# Antibody substitutions against SH3 domain-binding glutamic acid-rich-like protein 3

The target was SH3 domain-binding glutamic acid-rich-like protein 3 from Clupeocephala.

Target sequence (residues named without a prefix): MGIKLYYTTVTASRTVKSQQAEVMRILDSKSIKYELIDISVGGELRDEMRSKAGDPTAVPPQLFNEDQYCGNYEMFSEAVEADEVEQFLKLA

Starting Fv (heavy chain H: and light chain L:, each numbered sequentially): VH: QVQLVQSGAEVKKPGASVKVSCKAFGYTFLKYKIHWVRQAPGQGLEWVGWINAKSGKTNYAQKFQGRVTMTRDTSISTAYMELSRLRSDDTAVYYCARLEPYSYDLDIWGQGTMVTVSS VL: DIQMTQSPSSVSASVGDRVTIACRASESIFYMLNWYQQRPGKAPQLLINAADDFESGVPSRFSGSGSGTDFTLTINSLQPEDFATYYCQQNRTSNFTFGGGTKLEIK

Structure prediction before any mutation:
């Protein structure tokens, strides 16, 4: 059902903005549907993201399949290079 | 030193085809998509489509589907846009532009090629 | 396709004035908006990416803001070289779309 992408629209660095956009473009190019969760809306969403990722320092983008943690940008990027995005997202 | 150089102006009759070239200098051609954008006299910018220089994959605006063909020759770092069944309202300056893959913006533009379609 | 609407279509201003140009998307494009400047007779030139990130060499009098559907480009203390046409462009989708342009003319 639901790939979730935690991201931020406010105070994101150039690096974070580029990484988030790249994730979105790759997911779109593979026709993978996803829900965007904007952590800039409130600190509780950031805390939720960090708690579910098991990392109190986690920063966007963060990818989940329902409640299952898939990984951060670095892990996503590695999956792209290996042509394993669907496996990374626990869709295959 | 990084630049895109386009072929010269063209005058065509309605029903003809035109092929505009765009040669890349000073960067690795295969690493970037090339976009085509046109501008009719006194009008705004209109996106035509892109070609992936490495794969040759293309994506065209729906308005141009069936009339536009984008190709490239990787051996000479050159992209091409061909527009067929020309009409007078195809009169425009046609630009090629490089897509920067990280920031996803058109950072380098060619000088433009005027295509005039008249009887 | 995502529709991009710019306003105003033209504006007359004097050197030293402050000008604000608006761009609205038909659906959320988050921060995925670029601004281009086109001087008369020239190719467009990238000015701002990702709503508010400046290209190298862009004067500090330019600023961009906005997210979602509503964006602005502001030029503080206009200079003679700023009299040009400005275009917004969304890159949220692989099918880029441009706004209709805002022509900035000397009063």
């Amino acid at each position: 059902m639901g790939i979730k992408l935690y991201y931020t629209t406010v105070t994101a660095s150039r690096t974070v903005k580029s990484q988030q956009a790249e994730v979105m473009r790759i997911l779109d190019s593979k026709s993978i549907k996803y829900e965007l969760i904007d952590i800039s809306v409130g600190g509780e969403l950031r805390d939720e993201m960090r708690s579910k990722a098991g990392d109190p320092t986690a920063v966007p983008p963060q990818l989940f399949n329902e409640d299952q943690y898939c990984g951060n940008y670095e892990m996503f990027s590695e999956a792209v290079e290996a042509d394993e995005v669907e496996q990374f997202l626990k869709l295959a | 030193q990084v630049q895109l150089v386009q072929s010269g102006a063209e005058v065509k009759k309605p029903g003809a085809s035109v092929k505009v070239s765009c040669k890349a200098f000073g960067y690795t051609f295969l690493k970037y998509k090339i976009h085509w954008v046109r501008q009719a006299p006194g009008q705004g910018l209109e996106w035509v489509g892109w070609i992936n220089a490495k794969s040759g994959k293309t994506n065209y605006a729906q308005k141009f589907q069936g009339r536009v063909t984008m190709t490239r020759d990787t051996s000479i770092s050159t992209a091409y846009m061909e527009l067929s069944r020309l009409r007078s309202d195809d009169t425009a300056v046609y630009y090629c532009a490089r897509l920067e893959p990280y920031s996803y913006d058109l950072d380098i533009w060619g000088q433009g090629t005027m295509v005039t379609v008249s009887s | 396709d995502i529709q991009m609407t710019q306003s105003p279509s033209s504006v007359s201003a004097s050197v030293g004035d402050r000008v604000t140009i608006a761009c609205r998307a038909s659906e959320s494009i988050f921060y995925m908006l670029n601004w281009y400047q086109q001087r008369p007779g020239k190719a467009p030139q990238l000015l701002i990416n990702a709503a508010d990130d400046f290209e190298s060499g862009v004067p500090s009098r330019f600023s961009g803001s906005g997210s979602g559907t509503d964006f602005t480009l502001t030029i503080n203390s206009l200079q003679p070289e700023d009299f040009a046409t400005y275009y917004c462009q969304q890159n949220r989708t692989s099918n880029f779309t441009f706004g209709g342009g805002t022509k900035l003319e000397i009063k």

Every structure and binding outcome described here was computed rather than measured.

## Step 1: L:D52N/L:N91Q

In the starting design, L:Asp52 formed a salt bridge with target Lys17, while L:Asn91 had no steady partner. Predicted affinity rose with these substitutions, and the variant became the reference, the design on which the next was built. L:Asn52 hydrogen-bonded to Lys17, and L:Gln91 grazed Arg25. A charge at L:52 seemed dispensable, though neither substitution was isolated.

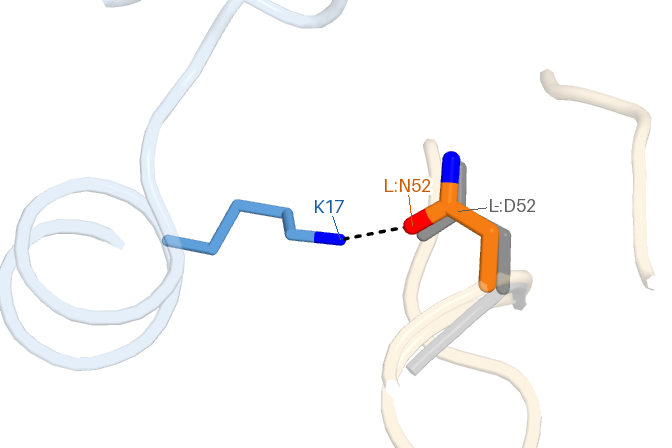
L:D52N beside target Lys17, with the old side chain gray, the new one orange and the target blue. Throughout, dashed lines are the polar contacts of just the one model drawn; the description keeps to bonds found in a majority of the models.

## Step 2: L:R92F

L:Arg92, in CDR-L3, made a salt bridge with target Asp28. Phenylalanine there was predicted to be strongly deleterious and was not kept. The complex could not be modelled reliably, possibly because a neutral ring could not pair with the carboxylate.

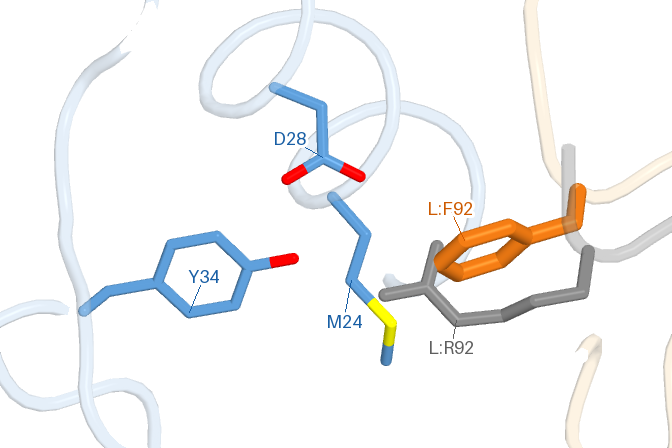
L:R92F with target Met24, Asp28 and Tyr34.

## Step 3: L:F30V/L:D53W/L:Q91N

L:Phe30 lay against target Tyr7 and Leu36, L:Asp53 rested on Arg14 and paired with Lys17, and L:Gln91 brushed Arg25. The variant outperformed the reference in silico and replaced it.

L:Val30 contacted Tyr7 and Met24, L:Trp53 covered Ala12 and Arg14, and the L:Asn91 backbone hydrogen-bonded to Arg25. Hydrogen bonds appeared from H:Tyr102 to Thr15 and from L:Arg92 to Tyr34, while backbone bonds from H:Pro101 to Arg25 and from L:Phe54 to Arg14 disappeared. No single substitution could be credited.

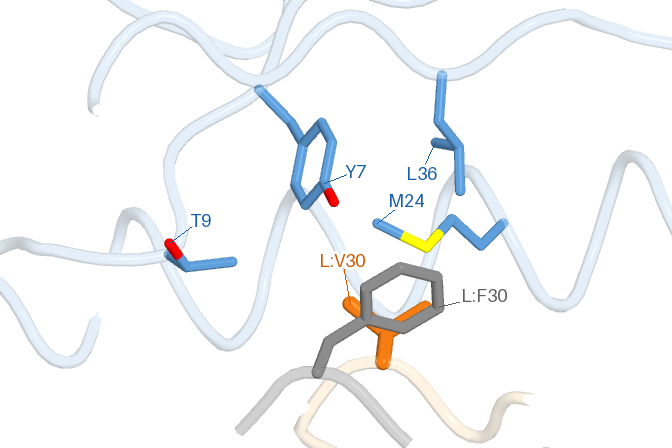
L:F30V with target Tyr7, Thr9, Met24 and Leu36.

## Step 4: L:M32F/L:N49D

L:Met32 sat against Ala21 and Met24 on the target helix, and framework residue L:Asn49 just reached Arg14. Predicted affinity fell sharply, so the reference stood. No dependable binding geometry emerged. A rigid ring may have fitted poorly where flexible methionine had lain, but the added charge could also have contributed.

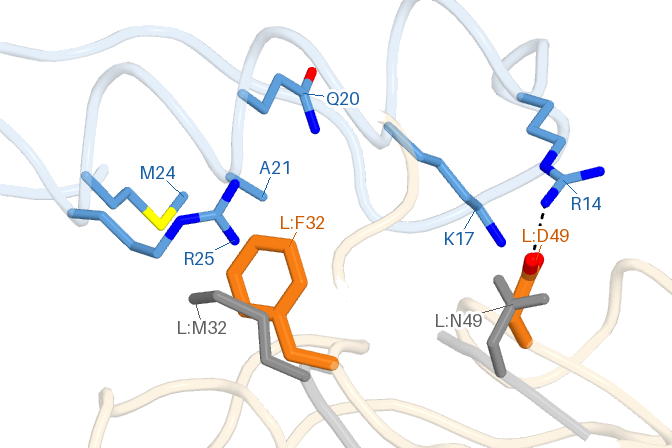
L:M32F/L:N49D with target Arg14, Lys17, Gln20, Ala21, Met24 and Arg25.

## Step 5: H:Y104M/L:V30I

H:Tyr104, in CDR-H3, leaned on target Arg25, while L:Val30 touched Tyr7 and Met24. This pair was predicted to bind far more weakly and was dropped. Its placement on the target was uncertain. Losing an aromatic partner for arginine was one plausible cause, inseparable here from enlarging L:30.

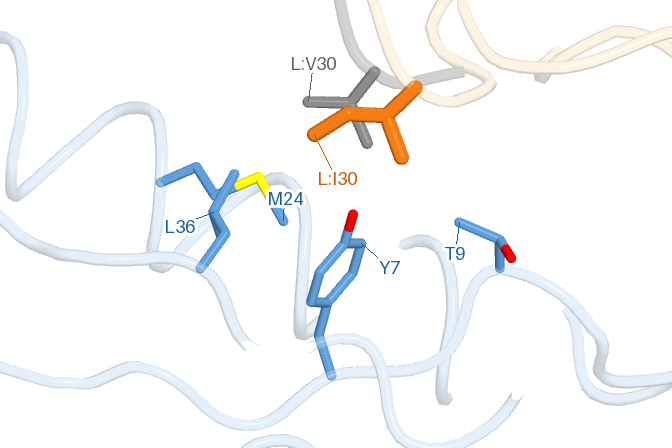
L:V30I with target Tyr7, Thr9, Met24 and Leu36.

## Step 6: H:Y104E/L:W53D

H:Tyr104 covered target Arg25, and L:Trp53 lay over Ala12 and Arg14. The variant underperformed greatly in silico, leaving the reference unchanged. H:Glu104 stayed against Arg25 and formed a salt bridge with it. L:Asp53 contacted Arg14 and paired with Lys17, while L:Glu55 lost a salt bridge to Arg14. The new charge pairs apparently did not make up for what was removed.

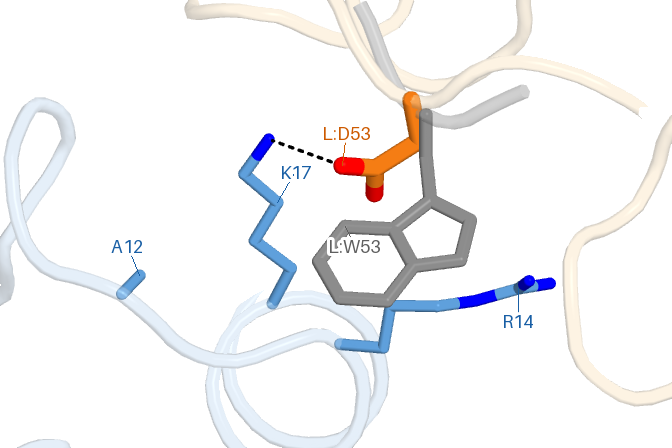
L:W53D with target Ala12, Arg14 and Lys17.

## Step 7: L:R92Y

L:Arg92 held target Asp28 by a salt bridge and Tyr34 by a hydrogen bond. With tyrosine, predicted affinity fell steeply, and arginine stayed. As with phenylalanine, no trustworthy complex resulted, suggesting that a ring, even with a hydroxyl, could not replace arginine's charge and reach.

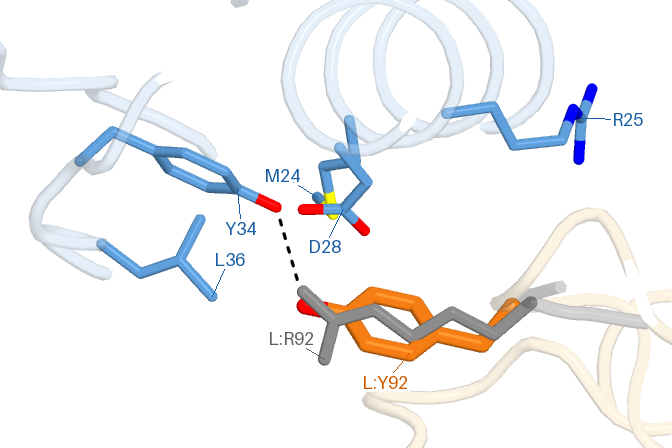
L:R92Y with target Met24, Arg25, Asp28, Tyr34 and Leu36.

## Step 8: L:N91D

L:Asn91 hydrogen-bonded through its backbone to target Arg25. Aspartate was predicted to be deleterious and was set aside. It retained that bond and added a salt bridge to Arg25, so the contacts did not explain the loss. Stripping water from the carboxylate may have cost more than the pairing returned.

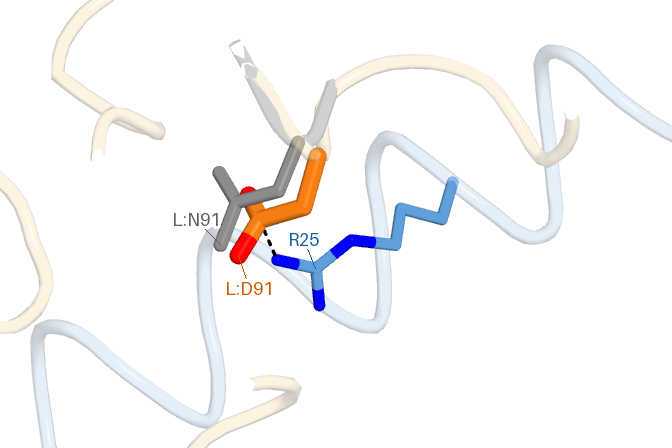
L:N91D with target Arg25.

## Step 9: H:A53P/L:Y31M/L:N52D

H:Ala53 had no lasting target contact. L:Tyr31 lay along target Lys17 and hydrogen-bonded to its backbone and to Gln20, while L:Asn52 also bonded to Lys17. The combination was predicted to bind more weakly and was not carried forward.

H:Pro53 remained unengaged, L:Met31 touched Thr9 and Lys17, and L:Asp52 regained its salt bridge. L:Ser67 met Thr9, but H:Tyr102 lost its bond to the Thr15 backbone and L:Trp53 left Ala12. Losing the hydrogen bonds of L:Tyr31 was one possible cause.

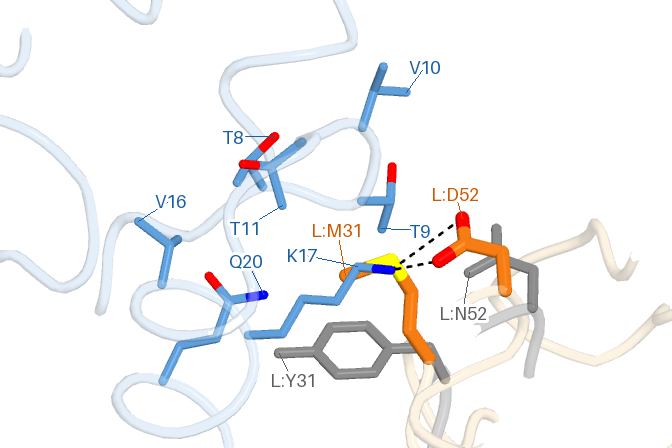
L:Y31M/L:N52D with target residues including Thr9, Lys17 and Gln20.

## Step 10: H:D105S

H:Asp105, in CDR-H3, made only glancing contact with target Arg14. Serine was predicted to be beneficial and entered the reference. H:Ser105 had no steady target partner, and the salt bridge from L:Glu55 to Arg14 was lost, so the contacts left the gain unexplained.

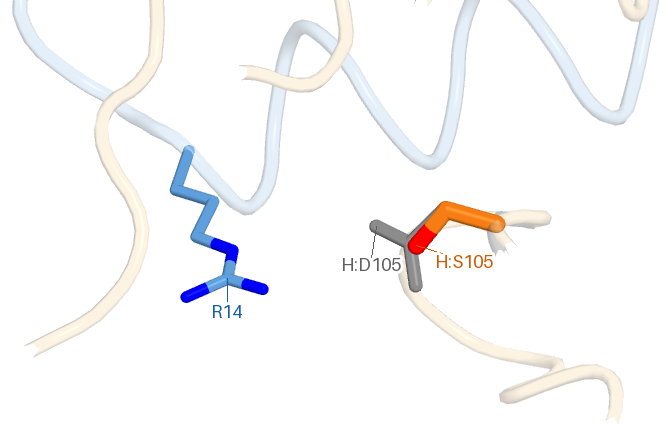
H:D105S with target Arg14.

## Step 11: L:Y31F

L:Tyr31 rested on target Lys17 and hydrogen-bonded to its backbone and to Gln20. Predicted affinity fell when the hydroxyl was removed, so tyrosine remained. L:Phe31 nestled against Tyr7, Lys17 and Ala21 without those bonds, which were probably worth more than the added nonpolar contact.

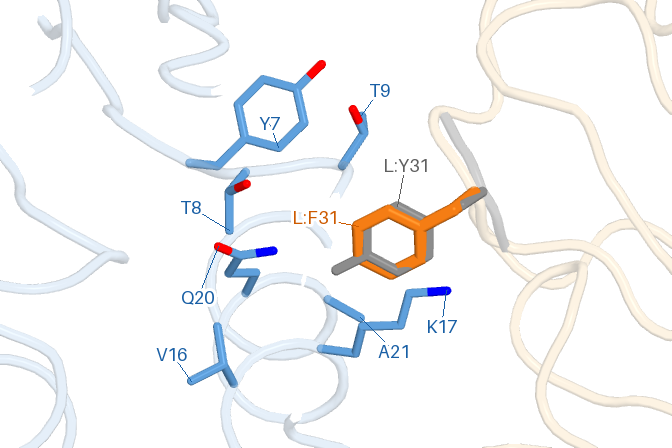
L:Y31F with target residues including Tyr7, Lys17, Gln20 and Ala21.

## Step 12: H:Y104V

H:Tyr104, lying against target Arg25, was now replaced alone. The valine variant was predicted to bind much more weakly and was discarded, although H:Val104 still touched Arg25. Together with the methionine and glutamate variants, this suggested that arginine preferred a broad aromatic face, perhaps for a cation–π interaction.

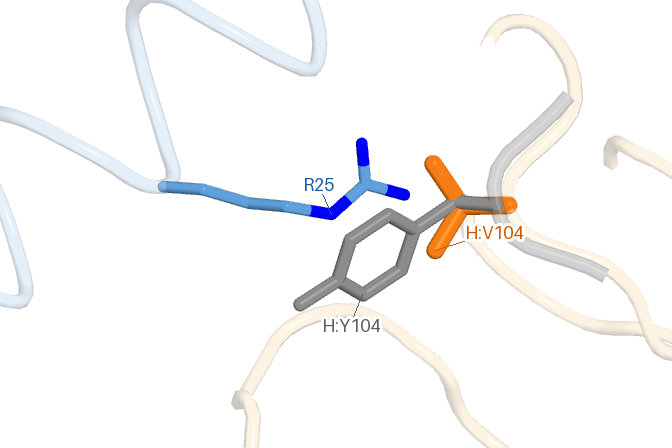
H:Y104V with target Arg25.

## Step 13: H:Y102L/L:V30I

H:Tyr102 lay against target Arg14 and Ser18 and hydrogen-bonded to Thr15 and, through its own backbone, Ser18. L:Val30 contacted Tyr7 and Met24. The pair was predicted to be about neutral, and the reference stayed.

H:Leu102 kept only the Ser18 contacts, and L:Ile30 kept valine's partners. L:Arg92 gained contact with Met24, while L:Ala50 and L:Asn52 lost hydrogen bonds to Lys17. Gains and losses may have cancelled. The apparent tolerance of isoleucine pointed to H:Y104M as the likelier problem in step 5.

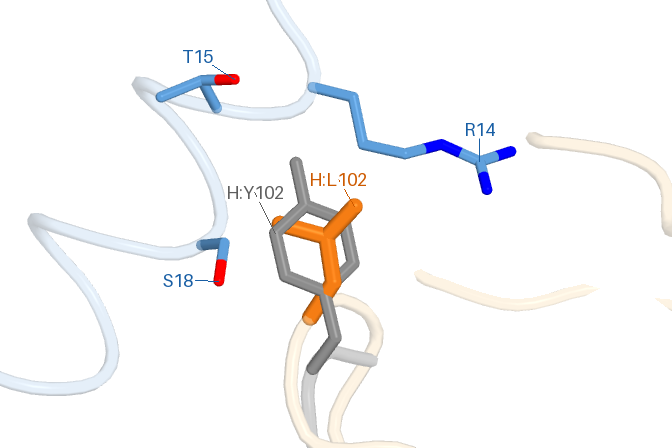
H:Y102L with target Arg14, Thr15 and Ser18.

## Step 14: L:W53D

L:Trp53, in CDR-L2, spanned target Ala12 and Arg14. With aspartate restored, the design was predicted to bind more tightly and became the reference. L:Asp53 kept contact with Arg14 and formed a salt bridge with Lys17, and the L:Phe54 backbone again bonded to Arg14. An acid probably suited this basic patch better, implying that step 3 had gained despite tryptophan and that step 6 had suffered from H:Y104E.

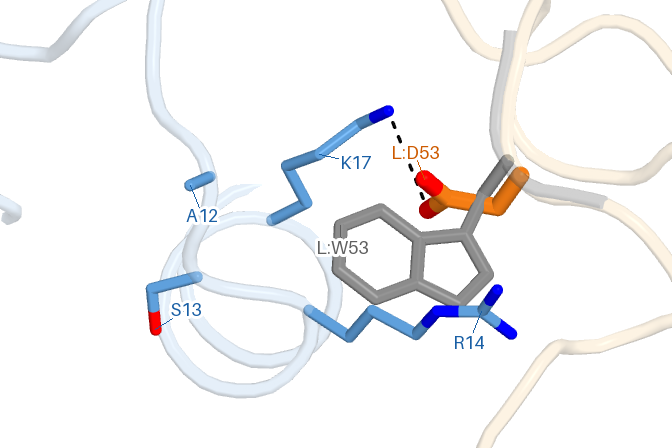
L:W53D with target Ala12, Ser13, Arg14 and Lys17.

## Step 15: L:M32Y

L:Met32 fitted against target Ala21 and Met24. Tyrosine underperformed by a wide margin in silico and was rejected. No reliable arrangement was found, echoing the phenylalanine variant of step 4 and suggesting too little room for a ring against the helix.

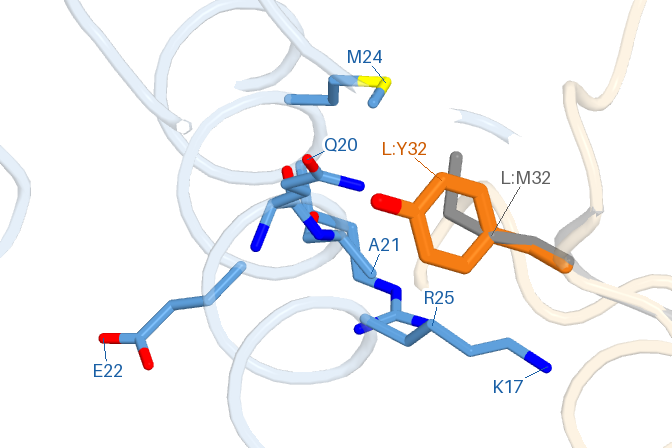
L:M32Y laid onto the earlier design's pose, with target residues including Ala21 and Met24.

## Step 16: H:Y102E/L:N91D

H:Tyr102 engaged target Arg14, Thr15 and Ser18, while L:Asn91 hydrogen-bonded to Arg25 through backbone and side chain. Predicted affinity fell far below that of the reference, which was retained. H:Glu102 kept only its backbone bond to Ser18, and L:Asp91 made a backbone bond and a salt bridge to Arg25. Lost tyrosine contacts probably compounded the penalty seen for L:N91D alone.

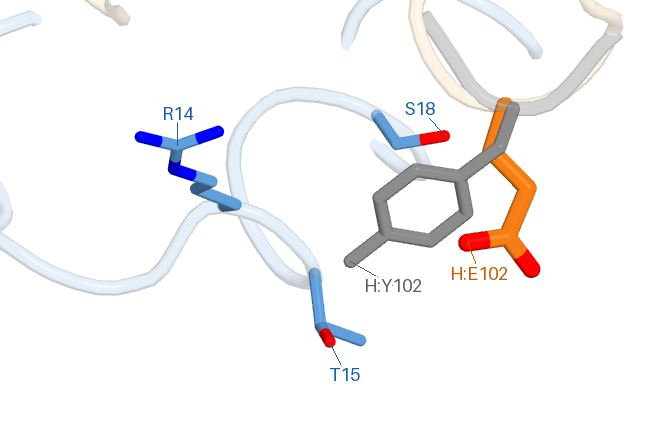
H:Y102E with target Arg14, Thr15 and Ser18.

## Step 17: L:F54N/L:N91Q

The L:Phe54 backbone hydrogen-bonded to target Arg14, and L:Asn91 bonded to Arg25. Predicted affinity was essentially unchanged, and the reference stood. L:Asn54 preserved the backbone bond, L:Gln91 kept a side-chain bond to Arg25, and H:Tyr102 lost contact with Arg14. Both new residues were probably tolerated because they still reached the same partners.

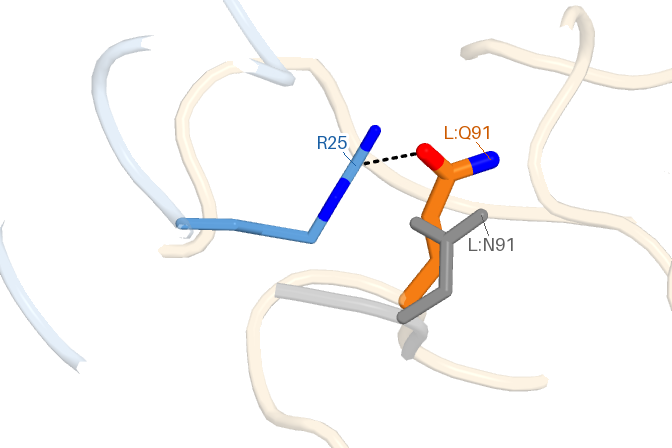
L:N91Q with target Arg25.

## The final design: H:D105S/L:F30V/L:D52N

The best design came from step 14. It far outperformed the start in silico and had a confidently predicted interface.

Final sequence: VH: QVQLVQSGAEVKKPGASVKVSCKAFGYTFLKYKIHWVRQAPGQGLEWVGWINAKSGKTNYAQKFQGRVTMTRDTSISTAYMELSRLRSDDTAVYYCARLEPYSYSLDIWGQGTMVTVSS VL: DIQMTQSPSSVSASVGDRVTIACRASESIVYMLNWYQQRPGKAPQLLINAANDFESGVPSRFSGSGSGTDFTLTINSLQPEDFATYYCQQNRTSNFTFGGGTKLEIK

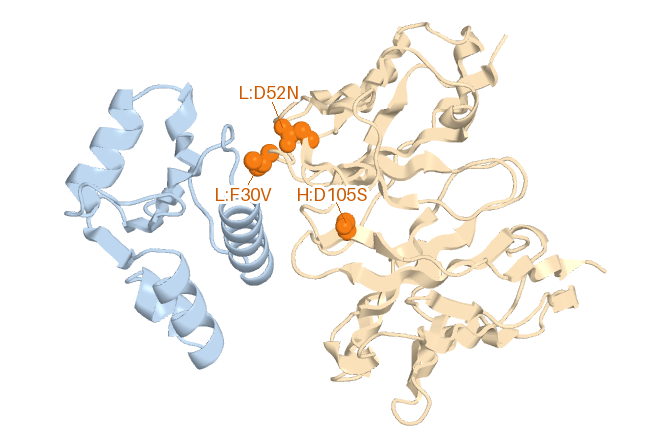
The final complex, with the target pale blue, the binder pale orange and the side chains that differ from the start as orange spheres.

## What the predictions favored

The clearest preferences lay along the target helix: arginine at L:92 for Asp28 and nearby Tyr34, tyrosine at H:104 against Arg25, and flexible, nonpolar methionine at L:32 against Ala21 and Met24.

Around target Arg14, Lys17 and Gln20, the predictions favored hydrogen-bonding tyrosine at L:31 and aspartate at L:53. A neutral amide suited L:91, and serine was preferred to aspartate at H:105. Asparagine at L:52 and a branched aliphatic residue at L:30 were supported only in combinations, as was the tolerance of leucine at H:102 and asparagine at L:54.

The predictions argued against rings at L:32 or L:92, removing the H:104 ring or the L:31 hydroxyl, and probably an acid at H:102. They also disfavored matching every basic target residue with an acid: aspartate at L:53 helped beside Lys17, but variants with acids at L:91 or H:104 lost predicted affinity despite forming salt bridges with Arg25.